Designing a minibinder for a Fibrobacter DUF551 protein

The target is a DUF551 domain-containing protein from an unclassified Fibrobacter.

Target sequence: MAIELHHLHPSHDDELTRLKSRIAELERMDTEHTLQIAKMNGYIHHLEEERRWRKCCEGLPSKGQRVLFLAKYKTDKVREWIGDFRHIDGMEIGFAVFYASTPGWGCEFLIDEVIGWMPLPSAPKED

Starting binder: MTAAERLRRAMRISQRLMRRHQRRAQRAGEAGDAQGTFDNVNRFDLFQRAYNIARKKLEVVLANQ

A model of the two together, with the target as the first chain:
């Protein structure tokens, strides 16, 4: 009888140990998920900034930055244009323009003619 | 420098650049330089638009005095 009294059921303590270990694992997973969510939110905010139409009064692109912009060429309706932001060197007064590539020739737009702009991806896509 | 003074300066500079690119386009045309003609006509047009924008802004500024 004394031998059986020495065998308090360690399975209860083993179960508590198992549950504590499971809780710790779940807490690690929750921490990992929280960090992943924060990383994804940072990336989402980055993408949202890249896709927002910006007014020139809020800021201009960097020199040489590739952009999508809205402007009207002469009497045409407002169009989306793809190009870059340039400084015209060699002028008595430096000018900054939005340049749009078109077949055979490009167009230059004054900052005042641009309704809005947004960045384009900086690298060509793979095939 | 006042807003009006800035706008008048912008107009003078734009007009000078218009005349410069007009002369260059004429010379390029006489030389058979099609690319030079095209480039200088585009620059003339750019500075004509700059002149007109500055003039319209100046009209607003003077109307508000």
């Amino acid at each position: 009888m004394a031998i059986e009294l020495h065998h308090l059921h360690p399975s209860h303590d083993d179960e508590l140990t198992r549950l504590k270990s499971r809780i710790a694992e779940l807490e690690r997973m929750d921490t990992e998920h929280t960090l992943q969510i924060a990383k994804m939110n940072g990336y989402i905010h980055h993408l949202e900034e890249e896709r927002r139409w910006r007014k020139c009064c809020e800021g201009l692109p960097s020199k040489g930055q590739r952009v999508l912009f809205l402007a009207k060429y002469k009497t045409d309706k407002v169009r989306e244009w793809i190009g870059d932001f340039r400084h015209i060197d060699g002028m008595e007064i430096g000018f900054a323009v939005f340049y749009a590539s078109t077949p055979g020739w490009g167009c230059e737009f004054l900052i005042d003619e641009v309704i809005g702009w947004m960045p384009l991806p900086s690298a060509p896509k793979e095939d | 420098m006042t807003a009006a003074e800035r706008l008048r300066r912008a107009m003078r500079i734009s007009q000078r650049l218009m005349r410069r690119h007009q002369r260059r386009a004429q010379r390029a045309g006489e030389a058979g330089d099609a690319q030079g003609t095209f480039d200088n006509v585009n620059r003339f047009d750019l500075f004509q638009r700059a002149y007109n924008i500055a003039r319209k802004k100046l009209e607003v500024v003077l109307a508000n005095q």

Every structure and outcome here is computed, so each verdict reflects a predicted interface rather than an experiment.

What happens when the starting binder receives L17I/R43E? The mutant ranks far lower, with no reliable docking. Binder L17, on helix 1, had rested against target M91, while R43, on helix 2, lay against target I88 and formed a salt bridge with E108. Glutamate would turn that attraction into repulsion, a likely cause, although L17I may contribute.

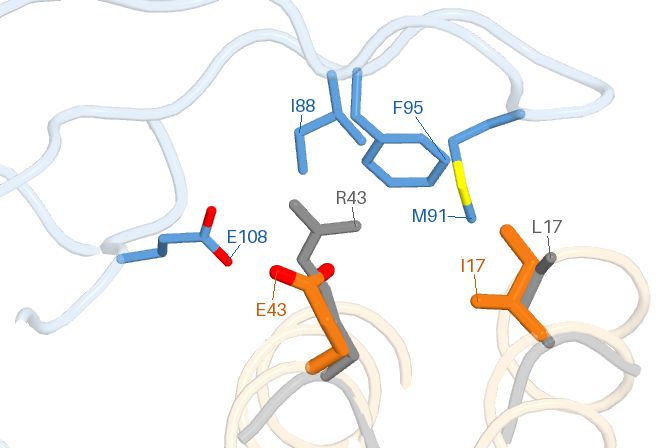
R43E/L17I is overlaid on the earlier pose near target I88, M91, F95 and E108, with old side chains gray, new ones orange and target residues blue. Only one of the repeated predictions is pictured each time, with dashes for its possible hydrogen bonds; only those that persist from model to model count as bonds in the text.

How does N42Q fare alone? The ranking hardly moves. On helix 2, asparagine only grazed target W105 and G106, whereas the longer glutamine hydrogen-bonds to target Y73. That bond brings no clear gain, and the starting design remains the current lead.

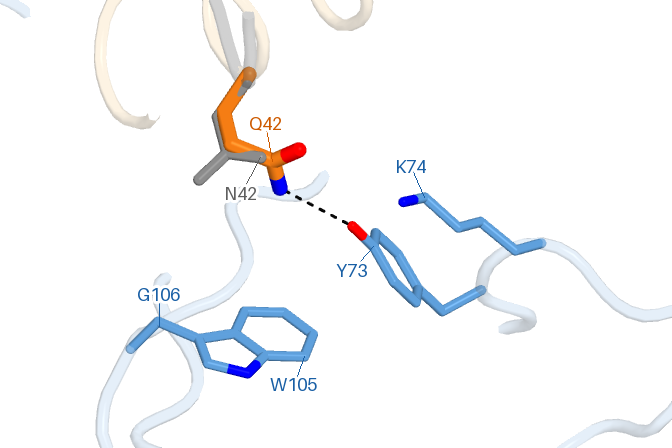
N42Q is shown with target Y73, K74, W105 and G106.

What does L46H do? It is predicted to bind far more weakly, and no convincing complex forms. This helix 2 leucine sat against target V97, E108 and L110. A flat, polar histidine probably cannot replace its hydrophobic fit against the valine and leucine.

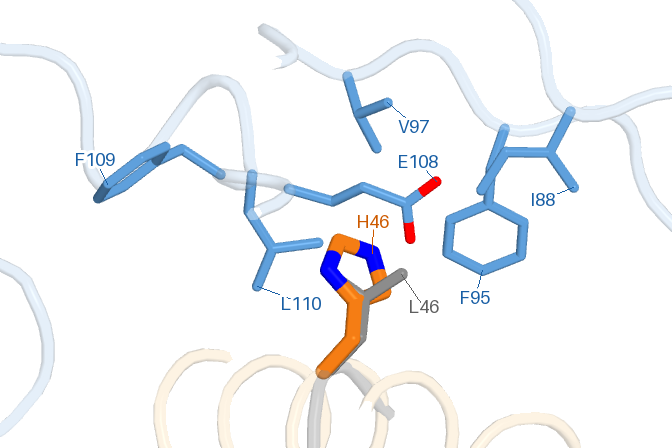
L46H is overlaid on the earlier pose among target I88, F95, V97, E108, F109 and L110.

And R16Q/H21R, both on helix 1? This mutant ranks level with the current lead and is set aside. Binder R16 gives up its salt bridge with target E92, position 21 loses a faint touch on target M91, and binder A50 gains contact with target F95. The bridge appears dispensable here.

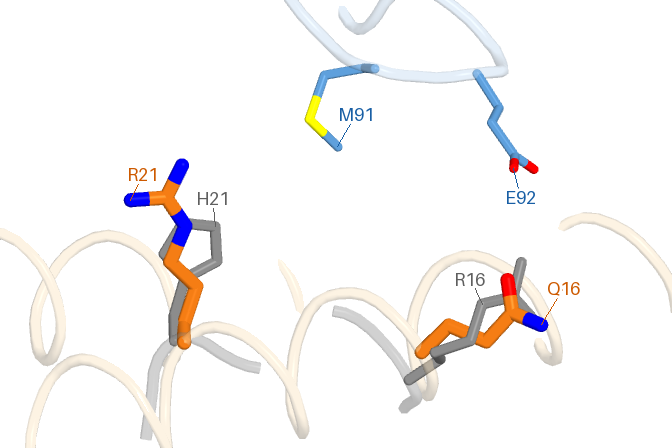
R16Q/H21R is shown beside target M91 and E92.

Where does E5Q/N42Q/K56A land? Predicted binding is about the same, so the current lead stays. Binder positions 5, on helix 1, and 56, on helix 2, have no lasting target contact before or after. Q42 merely brushes target Y73, W105 and G106 this time, and binder L46 loses touch with target V97.

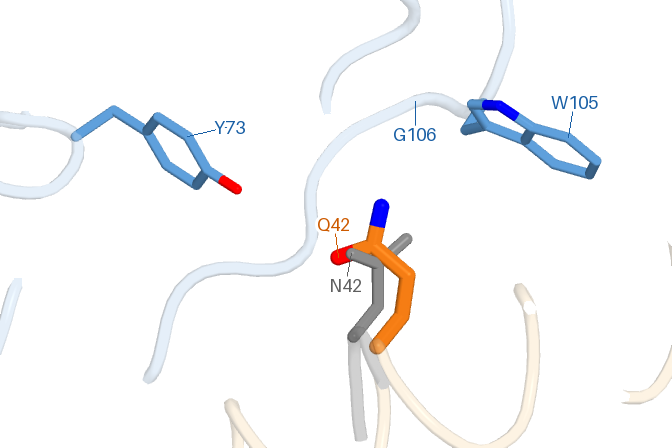
N42Q is shown near target Y73, W105 and G106.

What comes of A10K/I13V on helix 1? The mutant is predicted to bind more tightly and becomes the current lead. Alanine made no lasting contact, but lysine lies against target F95 and forms a salt bridge with D112, a natural use of its greasy stem and charged tip. Valine keeps isoleucine's contact with target I93 and adds F95. Either substitution, or both, could supply the gain.

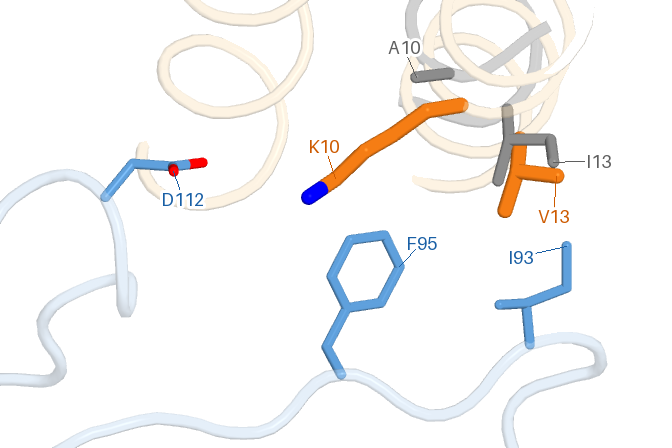
A10K/I13V is shown with target I93, F95 and D112.

How does the new lead respond to R9L/V13G/L46I? It ranks much lower. Binder position 9 leaves target I93, glycine at 13 loses I93 and F95, and isoleucine at 46 keeps E108 and L110 but misses V97. Binder K10 also loses its bridge to D112, though A50 gains F95. Thinner hydrophobic packing and glycine's tendency to loosen helices are plausible causes.

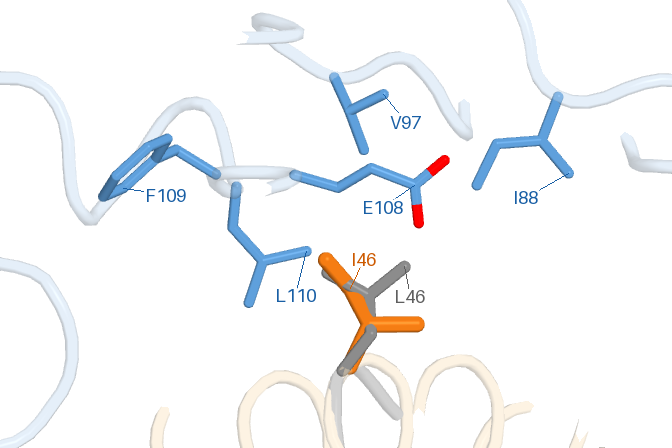
L46I is shown among target I88, V97, E108, F109 and L110.

What about L46F/R49M on helix 2? Predicted binding is far weaker, and the binder's placement becomes uncertain. R49 had hydrogen-bonded to the backbone of target E108 and lain against E113 in a salt bridge. Methionine can reproduce neither polar interaction, while phenylalanine may crowd the site that held leucine.

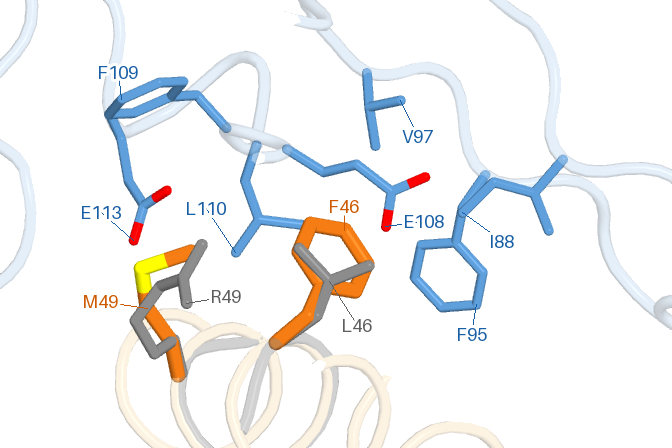
L46F/R49M is overlaid on the earlier pose with target I88, F95, V97, E108, F109, L110 and E113.

What if the pair is L46F/A50V? This mutant ranks far below the current lead. F46 retains leucine's partners, and V50, a turn along helix 2, adds target F95 to alanine's contact with L110. However, binder K10 loses target F95 and D112, and binder L17 loses M91. The extra bulk may push helix 1 away from the target.

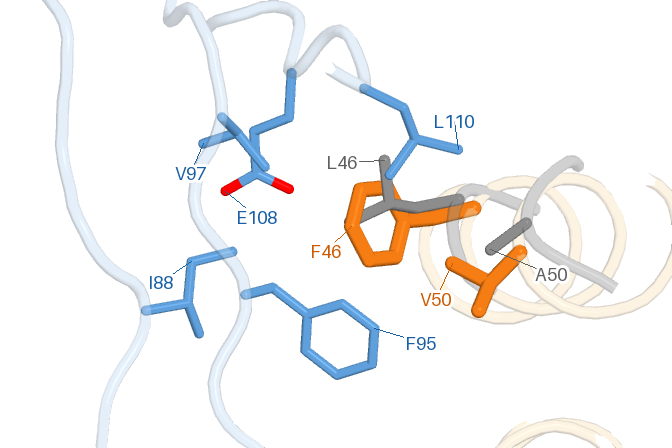
L46F/A50V is shown against target I88, F95, V97, E108 and L110.

What follows from R16Q/V41Q/N42Q? The mutant ranks higher and takes over as the current lead. Binder Q42 hydrogen-bonds to target Y73, position 16 surrenders its bridge to E92, and position 41, on helix 2, stays clear of the target. R16Q and N42Q appeared earlier in neutral mutants, which makes V41Q a candidate, but the background has also changed and the contacts do not settle the cause.

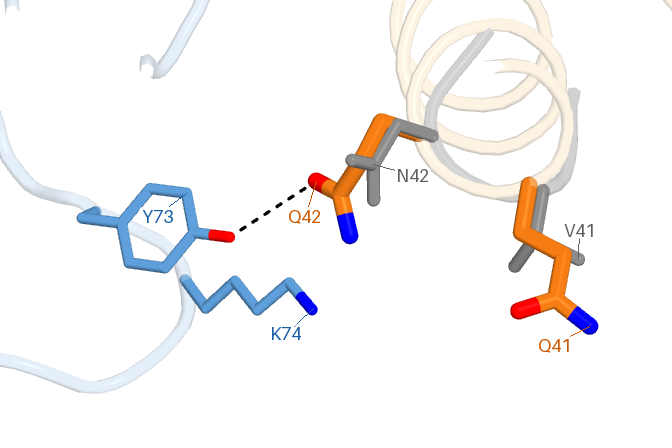
N42Q/V41Q is shown near target Y73 and K74.

How does L17I/L46E compare? It is predicted to bind much more weakly, with no dependable pose. Binder L17 had been touching target M91 and F95. Glutamate at 46 would put a negative charge against hydrophobic V97 and L110 and beside acidic E108, making it the likelier culprit, though neither substitution is tested alone.

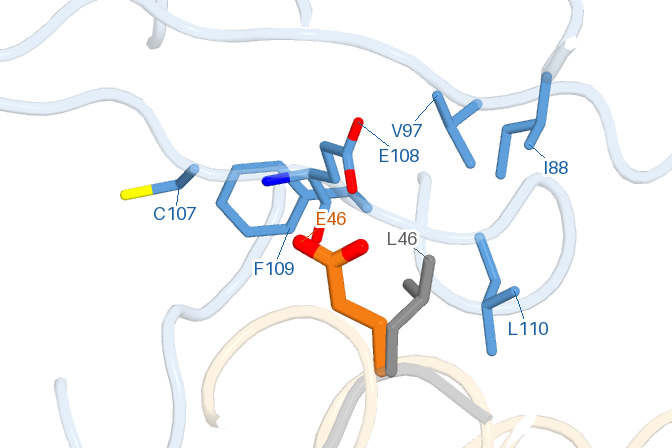
L46E is overlaid on the earlier pose among target I88, V97, C107, E108, F109 and L110.

What is the effect of A50G? The mutant ranks lower. Without alanine's methyl group, binder position 50 scarcely reaches target L110, and binder K10 loses contact with F95. Even this small side chain seems useful, whether for filling space or for steadying helix 2.

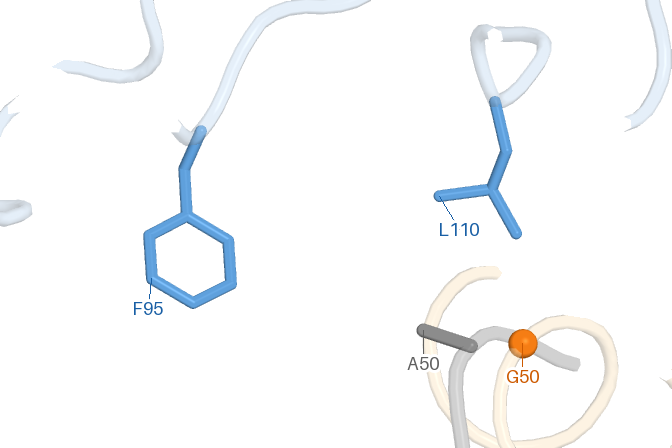
A50G is shown beside target F95 and L110.

How about K10F/Q41V? Weaker binding is predicted. In the current lead, binder K10 rests against target I93 and F95; phenylalanine keeps only F95 and has no charge to offer nearby D112. Position 41 stays off the target with either residue, but its return to valine may still share in the decline.

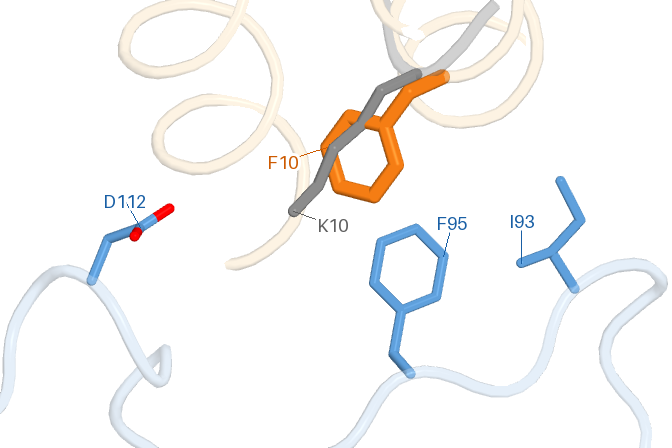
K10F is shown with target I93, F95 and D112.

Where does I53W on helix 2 place? It ranks alongside the current lead and is not kept. Isoleucine touched target D112, and tryptophan spreads onto E113 as well, while binder R9 gains a salt bridge with E92. A large ring seems tolerated against these acidic residues, but unrewarded.

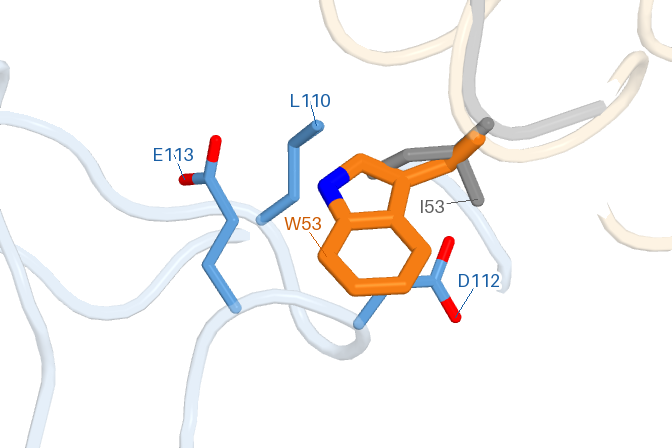
I53W is shown near target L110, D112 and E113.

What does L17E do on helix 1? This mutant is predicted to bind more tightly and becomes the current lead. Glutamate keeps leucine's contact with target M91 but drops F95, and binder R9 forms a bridge with E92. That bridge also appeared with I53W without a gain, so the contacts do not readily explain the improvement.

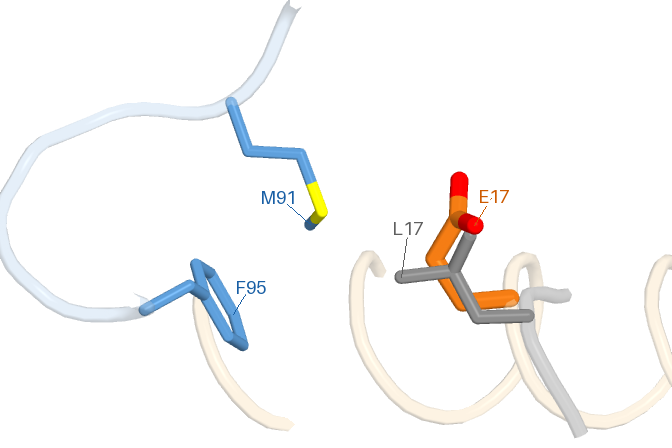
L17E is shown beside target M91 and F95.

What results from R9H/F47D? The ranking falls sharply, and no trustworthy pose emerges. Binder F47, on helix 2, had nestled against target M91 and F95, a hydrophobic surface poorly suited to a short, charged aspartate. Histidine is also unlikely to preserve R9's bridge to E92, so both substitutions may matter.

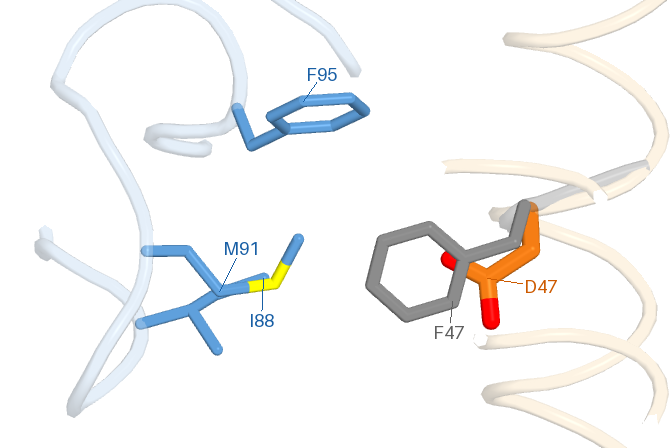
F47D is overlaid on the earlier pose near target I88, M91 and F95.

And K10S/L46R/I53G? Binding is predicted to be far weaker, with the docking unresolved. Serine lacks the length and charge with which binder K10 engaged target F95 and D112, and glycine removes the side chain that met D112 from position 53. Arginine at 46 might complement target E108, but it brings charge against V97 and L110. The individual effects cannot be separated.

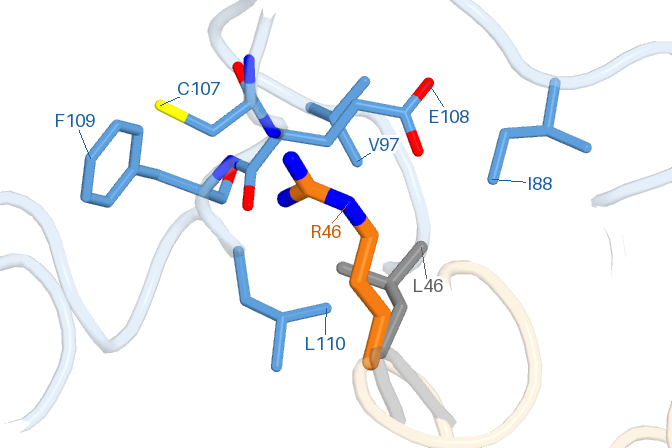
L46R is overlaid on the earlier pose among target I88, V97, C107, E108, F109 and L110.

The best design overall carries A10K/I13V/R16Q/L17E/V41Q/N42Q. It ranks far above the start and has a confidently predicted interface.

Final binder: MTAAERLRRKMRVSQQEMRRHQRRAQRAGEAGDAQGTFDNQQRFDLFQRAYNIARKKLEVVLANQ

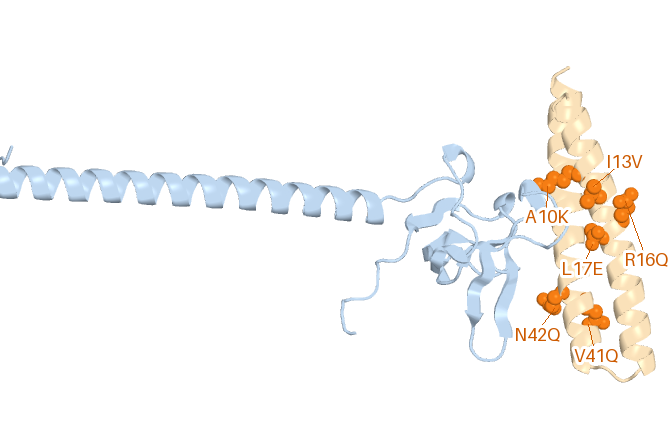
The final complex has the target in pale blue, the binder in pale orange and the side chains changed from the start as orange spheres.

The predictions favor a hydrophobic center on helix 2: binder L46 against target V97 and L110, F47 against M91 and F95, and a small alanine at 50 against L110. Leucine at 46 is especially worth keeping, since histidine alone causes a large drop and every combination that replaces it also ranks far lower. Around this center, positive side chains meet the target's acids, with binder R43 at E108, R49 at E113, K10 and K57 at D112, and R9 at E92, although none is tested singly. Binder K10 and V13 also cover target F95, glutamate outranks leucine at 17, and position 53 accepts isoleucine or tryptophan. The glutamines at 16, 41 and 42 help as a set, without steady target contacts in the final model. The predictions discourage glycine at 50 and, on the evidence of combined substitutions, glycine at 13 or 53, added bulk at 46 and 50, acids at 43, 46 or 47, and loss of the positive charge at 10 or 49.